The target is a bacterial 2Fe-2S ferredoxin-type domain-containing protein: MVAMTFVQASGDRKTVQGLEGESVMQVARRHGLPGIVADCGGELSCATCHVMVDEQWLATMPVLSPDEEEMLECTAETPSASSRLACQLRLTPAHDGLVVHVPRSQK

The starting binder is an antibody Fv: VH: EVQLVQSGAEVKKPGESLKISCKGSGYTFTSRRMGWVRQMPGKGLEWMGIIHLSDSDTRYSPSFQGQVTISADKSITTAYLQWSSLKASDTAMYYCARIRVVRFDLYWGQGTLVTVSS VL: DIVMTQTPLSSPVTLGQPASISCRSSQSLDEGFIPGPLSWLQQRPGQPPRLLIYDRSKRASGVPDRFSGSGAGTDFTLKISRVEAEDVGVYYCMQHKSFLYTFGGGTKVEIK

Co-folded model of the target and the binder:
């Protein structure tokens, strides 16, 4: 089990338990968290699972692929250096305590 | 390889219209943003505005809102900067820049010198 | 609008000596947990600008390690550890928080 925290644009924080190998998108959907839509179900063909990874955690994230980068350029809310697609972030034991921030909109 | 090729220098009179271009190649044109930057003679850089090529969303810096039009033609991978009525104060070097936002980067065109004099 | 203020306006430097350029923003570029989007550009005489530093401290491709960036919040610094002849030009900081980008006024570096 890997604990992680979702921070909403309102500042509301919710800490939930994820499974090793589960994506951040899958954790959010299983726990009914608002603000992550994932229209394509993680197929990397939409930009509706945009999250901002907290700065302290950026170095633990997988290398940004060209396909993910191009998709991130098209997110509804302005992307930044901290932006990732939640479907591309798989939990490992090193991610215990992970913090991500949910943008105001996905559309 | 990435290339941004701008249209040639222009000599104009006040009141004339002008449309200058920036043609991109060597990258996925529609996934990126293109910006326009003014540099008046002997002066610094001024950001004019940015167009997102996937949806044509255009954001102007406040001092340029209503003064210029930024547009693009995706079919020929070209962005444009346009004036309906030039002023002498529009005399400047104009650069286009391709913007990557997530992994921040700027790739610059060679510049287009616009001279407006009566 | 976020106003960027650079100091000094001109930095005459003896060849091989260090140079330091300051940039201050009118409001914090940090959003608490996300690093502020601050870059440094170089413009050599007669050339377009080029990116030197992005994300405050990361060197762009092909930029020598004598260039370093630092800072947070409202205060940022570009350092050149040993100025070389090819470093002559004007240096700009630029904030790129959202799509209302703004430049600092520029700092001219020259060999004295």
């Amino acid at each position: 089990m890997v604990a992680m925290t979702f921070v909403q644009a309102s500042g509301d924080r919710k800490t939930v338990q994820g499974l090793e190998g589960e994506s951040v998108m899958q954790v959010a959907r299983r726990h009914g968290l608002p603000g992550i839509v994932a229209d394509c179900g993680g197929e990397l063909s939409c930009a509706t699972c945009h999250v901002m990874v907290d700065e302290q955690w950026l170095a633990t994230m997988p290398v940004l692929s060209p396909d993910e980068e191009e998709m991130l350029e098209c997110t509804a809310e302005t992307p930044s250096a901290s932006s990732r697609l939640a479907c591309q972030l798989r939990l490992t034991p090193a991610h215990d305590g992970l913090v991500v921030h949910v943008p105001r909109s996905q559309k | 390889e990435v290339q941004l090729v701008q249209s040639g220098a222009e000599v104009k009179k006040p009141g004339e219209s002008l449309k200058i271009s920036c043609k991109g190649s060597g990258y996925t044109f529609t996934s990126r943003r293109m910006g326009w930057v003014r540099q008046m003679p002997g002066k610094g850089l001024e950001w004019m505005g940015i167009i997102h090529l996937s949806d044509s969303d255009t954001r102007y810096s406040p001092s340029f809102q209503g003064q210029v039009t930024i547009s693009a033609d995706k079919s020929i991978t070209t962005a444009y900067l346009q004036w309906s009525s030039l002023k002498a104060s529009d005399t400047a070097m104009y650069y286009c820049a391709r913007i990557r936002v997530v992994r921040f980067d700027l790739y610059w065109g060679q510049g287009t010198l616009v001279t407006v004099s009566s | 609008d976020i106003v960027m203020t650079q100091t000094p306006l001109s930095s005459p430097v003896t060849l091989g000596q260090p140079a330091s350029i300051s940039c201050r923003s009118s409001q914090s570029l940090d959003e608490g947990f996300i690093p502020g989007p601050l870059s440094w550009l170089q413009q050599r005489p007669g050339q377009p600008p080029r990116l030197l530093i992005y994300d405050r401290s990361k060197r762009a491709s092909g930029v020598p390690d004598r260039f370093s960036g630092s800072g947070a919040g409202t205060d940022f610094t570009l350092k050149i550890s040993r100025v070389e002849a090819e470093d002559v030009g004007v240096y700009y900081c630029m904030q790129h928080k959202s799509f209302l980008y703004t430049f600092g006024g520029g700092t001219k570096v020259e060999i004295k």

The site is an acidic patch, with E69, E70, L72, E73 and C74 on a helix, L64 and T78 through S82 in nearby loops, and M52, D54, E55 and H101 to one side. Target residues carry no prefix, while H: and L: mark the binder's heavy and light chains, each numbered sequentially.

Every structure and binding outcome here is computed, not measured. Each candidate makes one or two replacements in the template, the best design so far.

## Candidate 1: L:F33K and L:F99L

L:F33 rests against target H101, and L:F99 against T78. What would you anticipate from lysine and leucine in their places?

Essentially no change in predicted binding, so the template stays. L:L99 still meets T78, while L:K33 only grazes E55. Neither ring seems essential here.

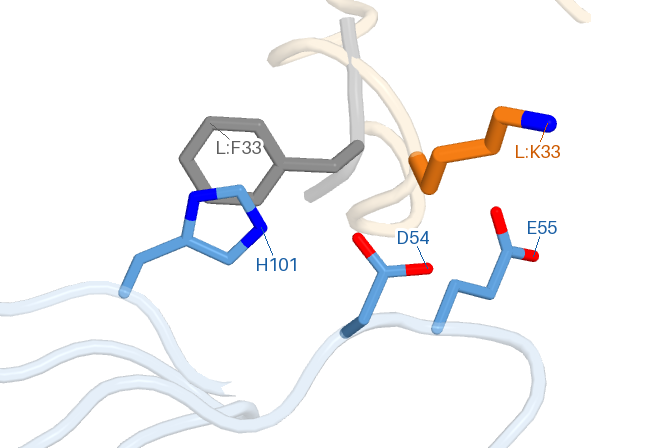
L:F33K near D54, E55 and H101, with the old side chain gray, the new one orange and target residues blue. Only one of the repeated predictions is pictured each time, with dashes for its possible hydrogen bonds; a bond that most other predictions lack is treated as absent in the text.

## Candidate 2: H:R33K

H:R33, in CDR-H1, holds E73 by a salt bridge and a hydrogen bond to its backbone. How does a lysine version compare with the template?

It is predicted to bind worse. H:K33 hardly reaches E73, and H:H52 loses its own hydrogen bond there. Charge alone seems insufficient without arginine's longer, forked tip.

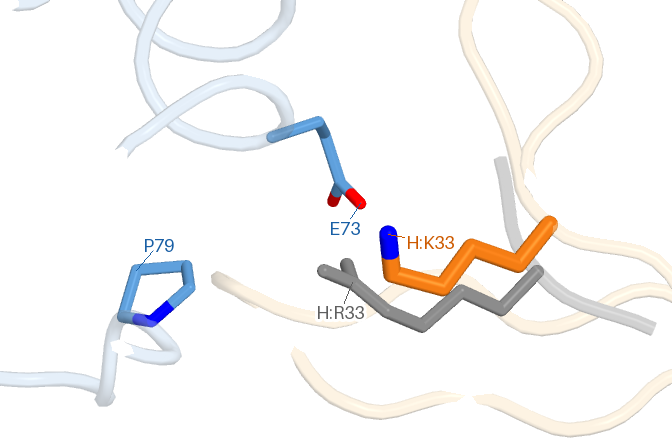
H:R33K beside target E73 and P79.

## Candidate 3: H:V102I and L:F33H

H:V102 sits against L72 and P79, its backbone hydrogen-bonded to E73, while L:F33 touches target H101. True or false: isoleucine and histidine here weaken predicted binding.

True. H:I102 adds L64 and E69 but drops the bond to E73, as does H:H52, and L:H33 finds no lasting partner. Either replacement could be responsible.

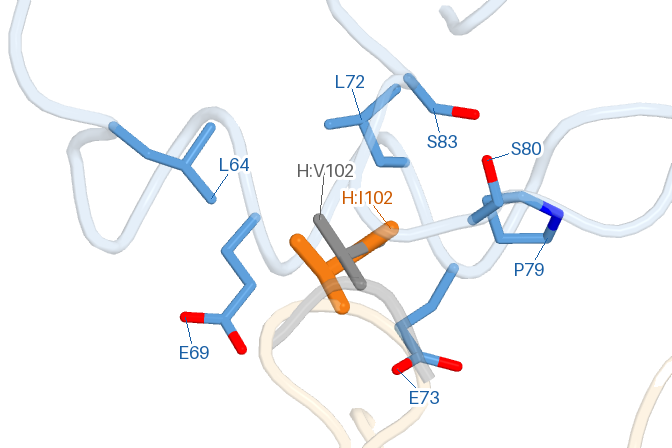
H:V102I among target L64, E69, L72, E73 and P79.

## Candidate 4: H:R32Y

H:R32 forms salt bridges with E69 and E73. What would you expect from tyrosine?

A steep decline in predicted binding, with no reliable placement of the binder on the target. A neutral ring probably cannot stand in for a positive charge between these glutamates.

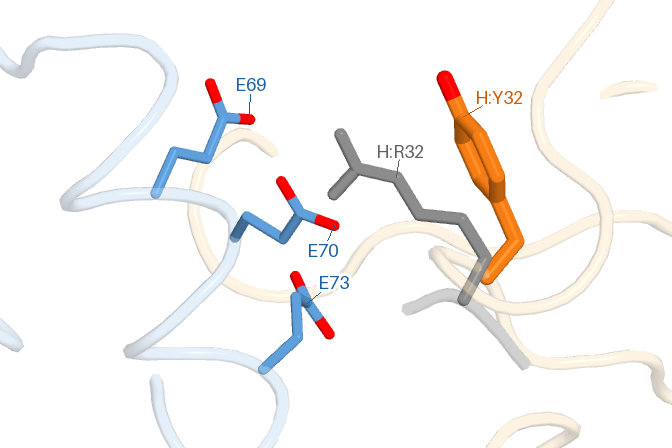
H:R32Y with target E69, E70 and E73.

## Candidate 5: H:R33W

H:R33 grips both the side chain and the backbone of E73. With tryptophan there, how does the binder compare?

It is predicted to bind far worse, and its position is too uncertain to read contacts from. Since lysine also falls short, this spot likely needs arginine's shape and charge together.

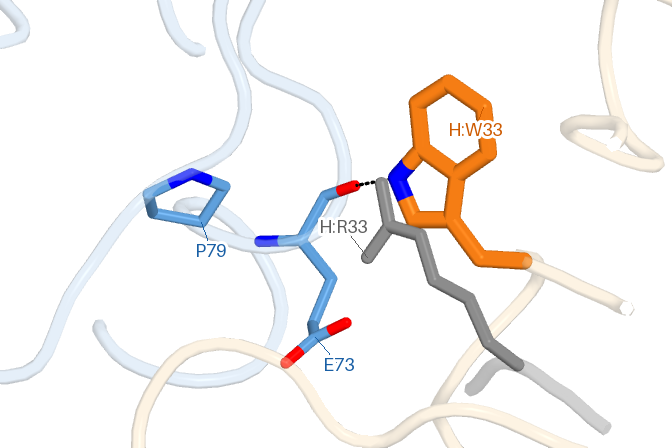
H:R33W with target E73 and P79.

## Candidate 6: H:V101F

H:V101, in CDR-H3, lies against E73 and P79 and bonds to E73 through its own backbone. True or false: phenylalanine lowers predicted affinity.

True. The ring contacts T78 and P79, and the backbone bond survives. H:T30 gains a hydrogen bond to E70 and L:E31 a salt bridge to R104, but H:R32 loses its salt bridges and L:P35 leaves E55. The rigid bulk may shift the binder on the helix.

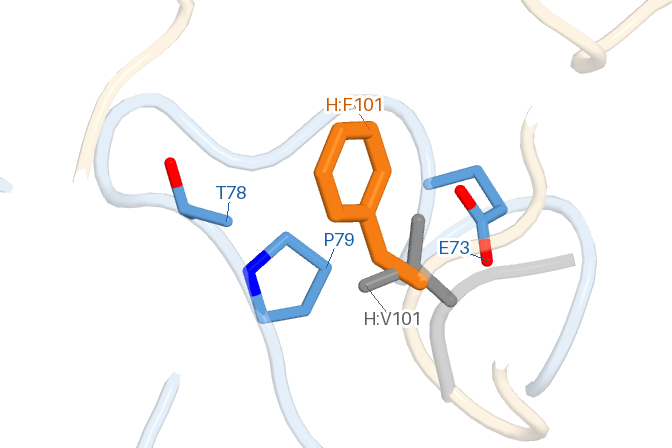
H:V101F beside target E73, T78 and P79.

## Candidate 7: H:V101Q

The same valine, next to E73 and P79, becomes glutamine. What outcome would you anticipate?

An improvement in predicted binding, and this becomes the template. H:Q101 keeps the backbone bond to E73, lies along T78 and P79, and hydrogen-bonds to the P79 backbone. H:R103 also settles against L64 and E69. A flexible arm with an amide tip seems to suit the loop's exposed backbone.

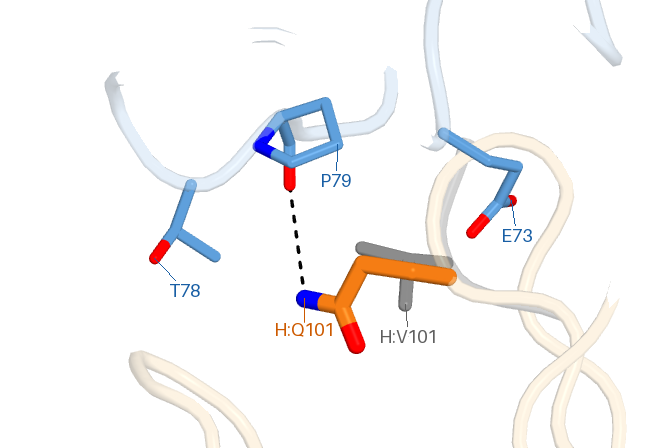
H:V101Q beside target E73, T78 and P79.

## Candidate 8: L:F33Y

L:F33, which leans on target H101, gains a hydroxyl. How does this compare with the template?

Predicted binding is comparable, and the replacement is not kept. L:Y33 retains H101 and adds D54 and a backbone-to-backbone hydrogen bond with E55, while H:H52 slips off C74. The added contacts bring no evident benefit.

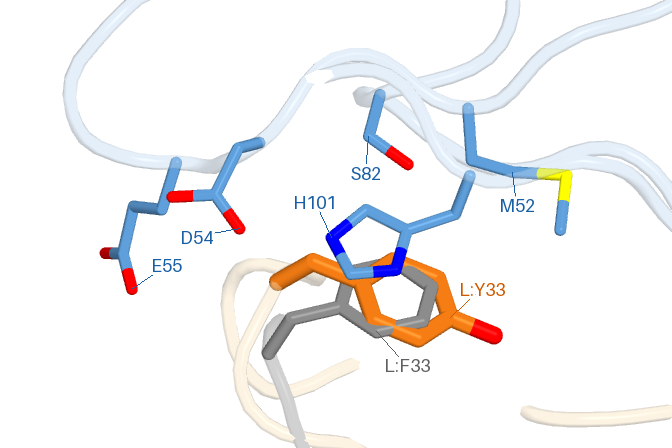
L:F33Y among target M52, D54, E55, S82 and H101.

## Candidate 9: H:V102I

H:V102, touching L72 and P79 with its backbone bonded to E73, now becomes isoleucine on its own. True or false: this binds less tightly in the predictions.

True, by a wide margin. H:I102 keeps L72 and P79 and reaches E69, but the E73 bond disappears and H:R103 loses E69. The space may be too snug for even one more carbon.

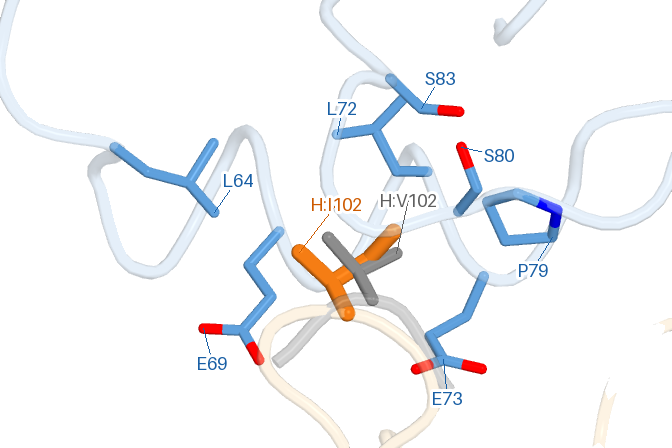
H:V102I among target L64, E69, L72, E73 and P79.

## Candidate 10: H:S54R and L:I34Y

H:S54 has no stable contact, and L:I34 only brushes S82. What would you expect from arginine and tyrosine, respectively?

Better predicted binding, so both join the template. H:R54 forms a salt bridge with E70 and touches C74, L:Y34 lies against S80 and S82, and H:H52 meets E73. Added charge by the acidic helix and broader cover of the loop are both plausible causes, and cannot be separated.

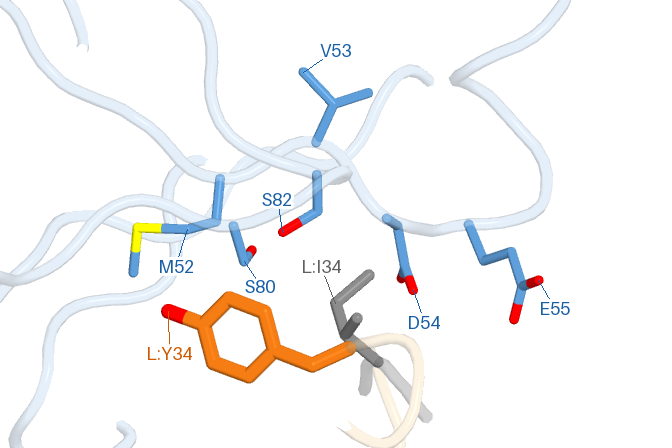
L:I34Y near target M52, E55, S80 and S82.

## Candidate 11: H:R32K and L:D55E

H:R32 pairs with E69 and E73, while L:D55 just skims A81. Following these charge-preserving replacements, how does the binder compare?

It is predicted to bind worse. L:E55 rests on A81, but H:K32 has no consistent contact, and H:R54 loses its salt bridge. Lysine's shorter reach is the likelier cause, though it is not tested alone.

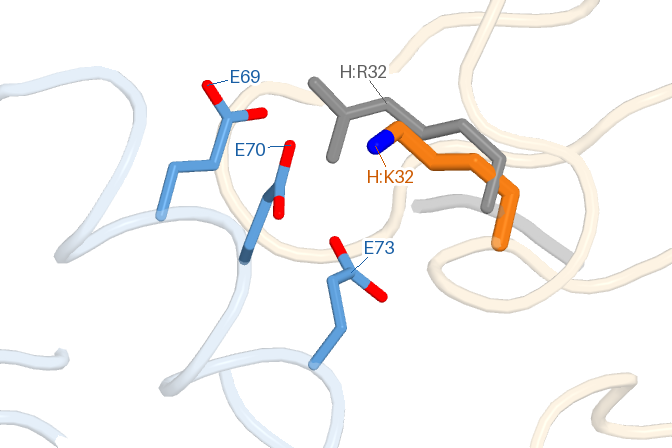
H:R32K with target E69, E70 and E73.

## Candidate 12: L:P35L and L:K97Q

In this template L:P35 has no regular partner, and L:K97 grazes T78. True or false: leucine and glutamine here reduce predicted affinity.

False; it is roughly equal, and the template stays. L:L35 reaches E55, L:Q97 still grazes T78, and the salt bridge from H:R54 to E70 goes. These shifts may offset each other or simply matter little.

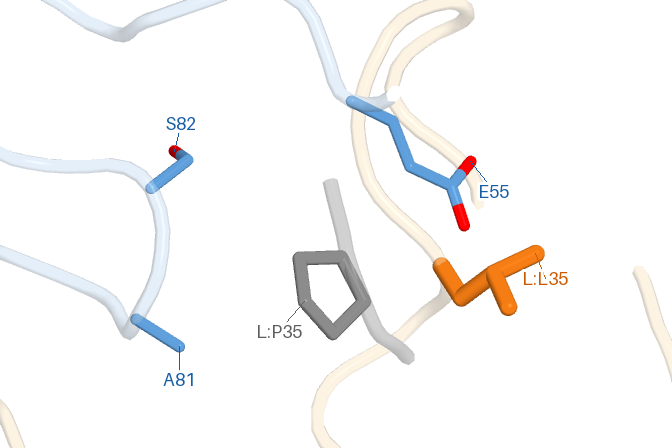
L:P35L near target E55, A81 and S82.

## Candidate 13: H:S31R and H:Q101N

H:S31 touches E70, and H:Q101 spans E73, T78 and P79. What would you anticipate from arginine and asparagine?

A large drop in predicted binding, despite new contacts from H:V102 to E69 and from the L:F99 backbone to T78. H:R31 touches E70 without forming a salt bridge. H:N101 hydrogen-bonds to E73 and no longer to the P79 backbone. Asparagine may be too short, although H:S31R could share the blame.

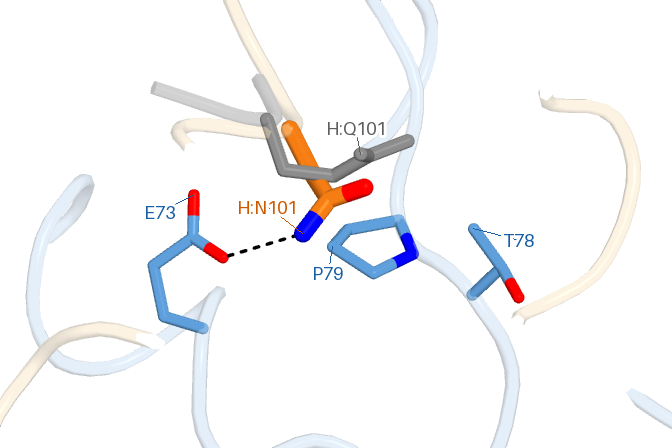
H:Q101N beside target E73, T78 and P79.

## Candidate 14: H:R103T

H:R103 lies against L64 and hydrogen-bonds to its backbone. How does threonine compare?

It is predicted to bind comparably, so the arginine stays. H:T103 hydrogen-bonds to E69 instead, and H:R54 loses its bridge to E70. This position seems able to trade one polar contact for another.

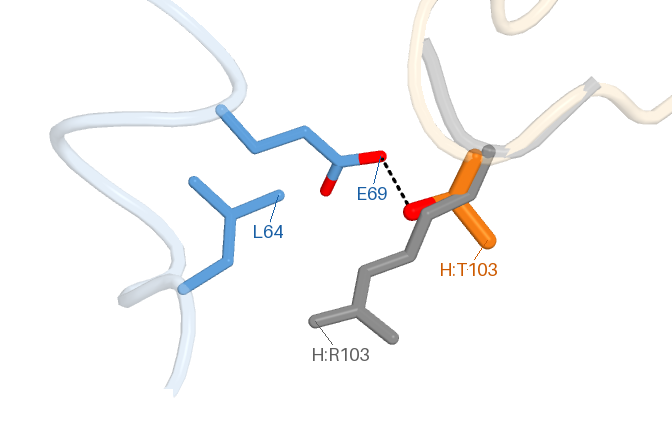
H:R103T with target L64 and E69.

## Candidate 15: H:V102H

H:V102 nestles against L72 and P79. True or false: histidine here loosens predicted binding.

True, and greatly. H:H102 adds contacts with L64, E73 and S83, but H:H52 leaves E73, H:R54 loses its salt bridge, and H:Q101 loses its bond to P79. Fitting the larger ring probably disturbs the surrounding interface.

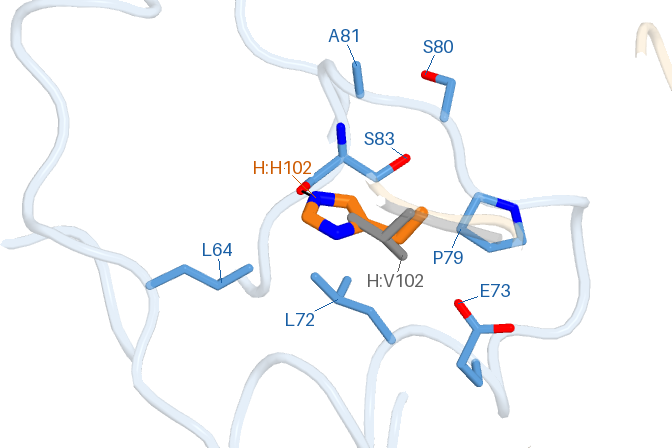
H:V102H among target L64, L72, E73, P79 and S83.

## Candidate 16: L:F33Y and L:F99K

L:F33 now covers target M52, D54 and H101, and L:F99 covers T78 and P79. What would you expect from tyrosine and lysine?

A decline in predicted binding. L:Y33 adds S82 and a backbone bond with E55. L:K99 gives up the ring's contacts for a hydrogen bond to the A76 backbone, and H:Q101 loses its bond to P79. Since L:F33Y is neutral in an earlier template, lost nonpolar contact at L:99 is the likelier cause.

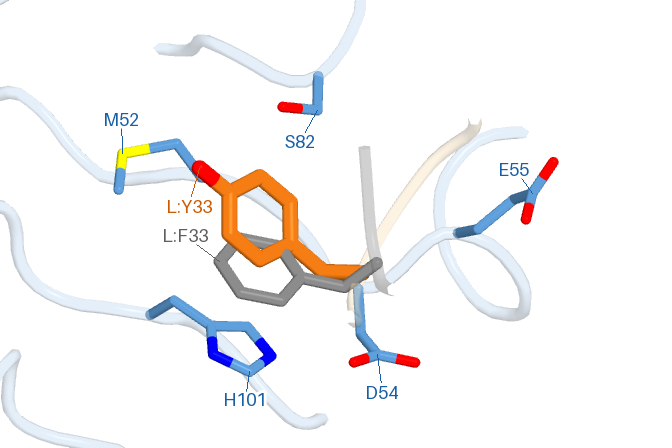
L:F33Y among target M52, D54, E55, S82 and H101.

## Candidate 17: H:V102Q

H:V102, against L72 and P79, becomes glutamine. How does this compare with the template?

It is predicted to bind far worse. H:Q102 makes hydrogen bonds with E73, S80 and A81, yet H:H52 leaves E73, H:R103 no longer rests against L64, and L:F99 leaves P79. As with isoleucine and histidine, extra size seems to cost more than the new contacts return.

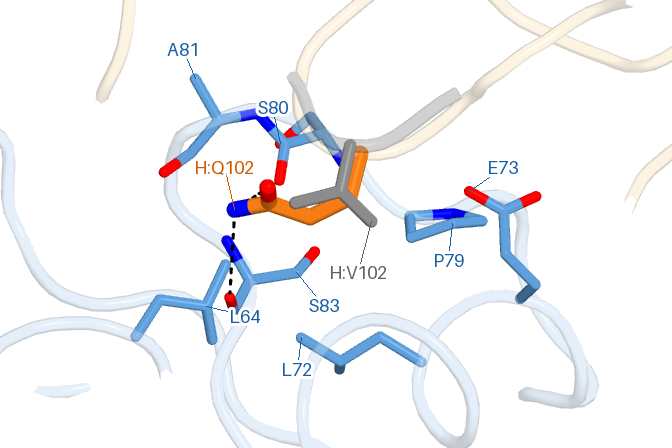
H:V102Q among target L72, E73, P79, S80 and A81.

## What the predictions favor

The best design is candidate 10, which carries H:V101Q, H:S54R and L:I34Y and is predicted to bind far better than the start, with a confidently modelled interface.

Its sequences are: VH: EVQLVQSGAEVKKPGESLKISCKGSGYTFTSRRMGWVRQMPGKGLEWMGIIHLRDSDTRYSPSFQGQVTISADKSITTAYLQWSSLKASDTAMYYCARIRQVRFDLYWGQGTLVTVSS VL: DIVMTQTPLSSPVTLGQPASISCRSSQSLDEGFYPGPLSWLQQRPGQPPRLLIYDRSKRASGVPDRFSGSGAGTDFTLKISRVEAEDVGVYYCMQHKSFLYTFGGGTKVEIK

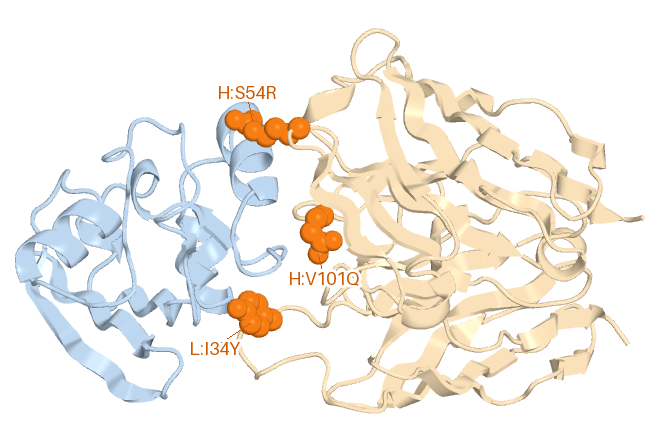
The final complex, with the target pale blue, the binder pale orange and side chains that differ from the start as orange spheres.

The predictions favor arginines facing the acidic helix, above all H:R32 at E69 and E73, and H:R33 at E73. H:R100 also pairs with E69, though it is never varied. In CDR-H3, they favor glutamine at H:101, long enough to reach the P79 backbone, and compact, nonpolar valine at H:102 against L72 and P79.

H:R54 and L:Y34 help as a pair, although the salt bridge to E70 can vanish with little predicted cost. L:99 appears to prefer a nonpolar side chain against T78, while L:33, L:35, L:97 and H:103 look more forgiving.

The replacements to avoid, on these predictions, are lysine or aromatics at H:32 and H:33, phenylalanine and possibly asparagine at H:101, anything larger than valine at H:102, and probably lysine at L:99. Extra contacts from one side chain count for little when they unsettle the binder's hold on the helix and the P79 loop.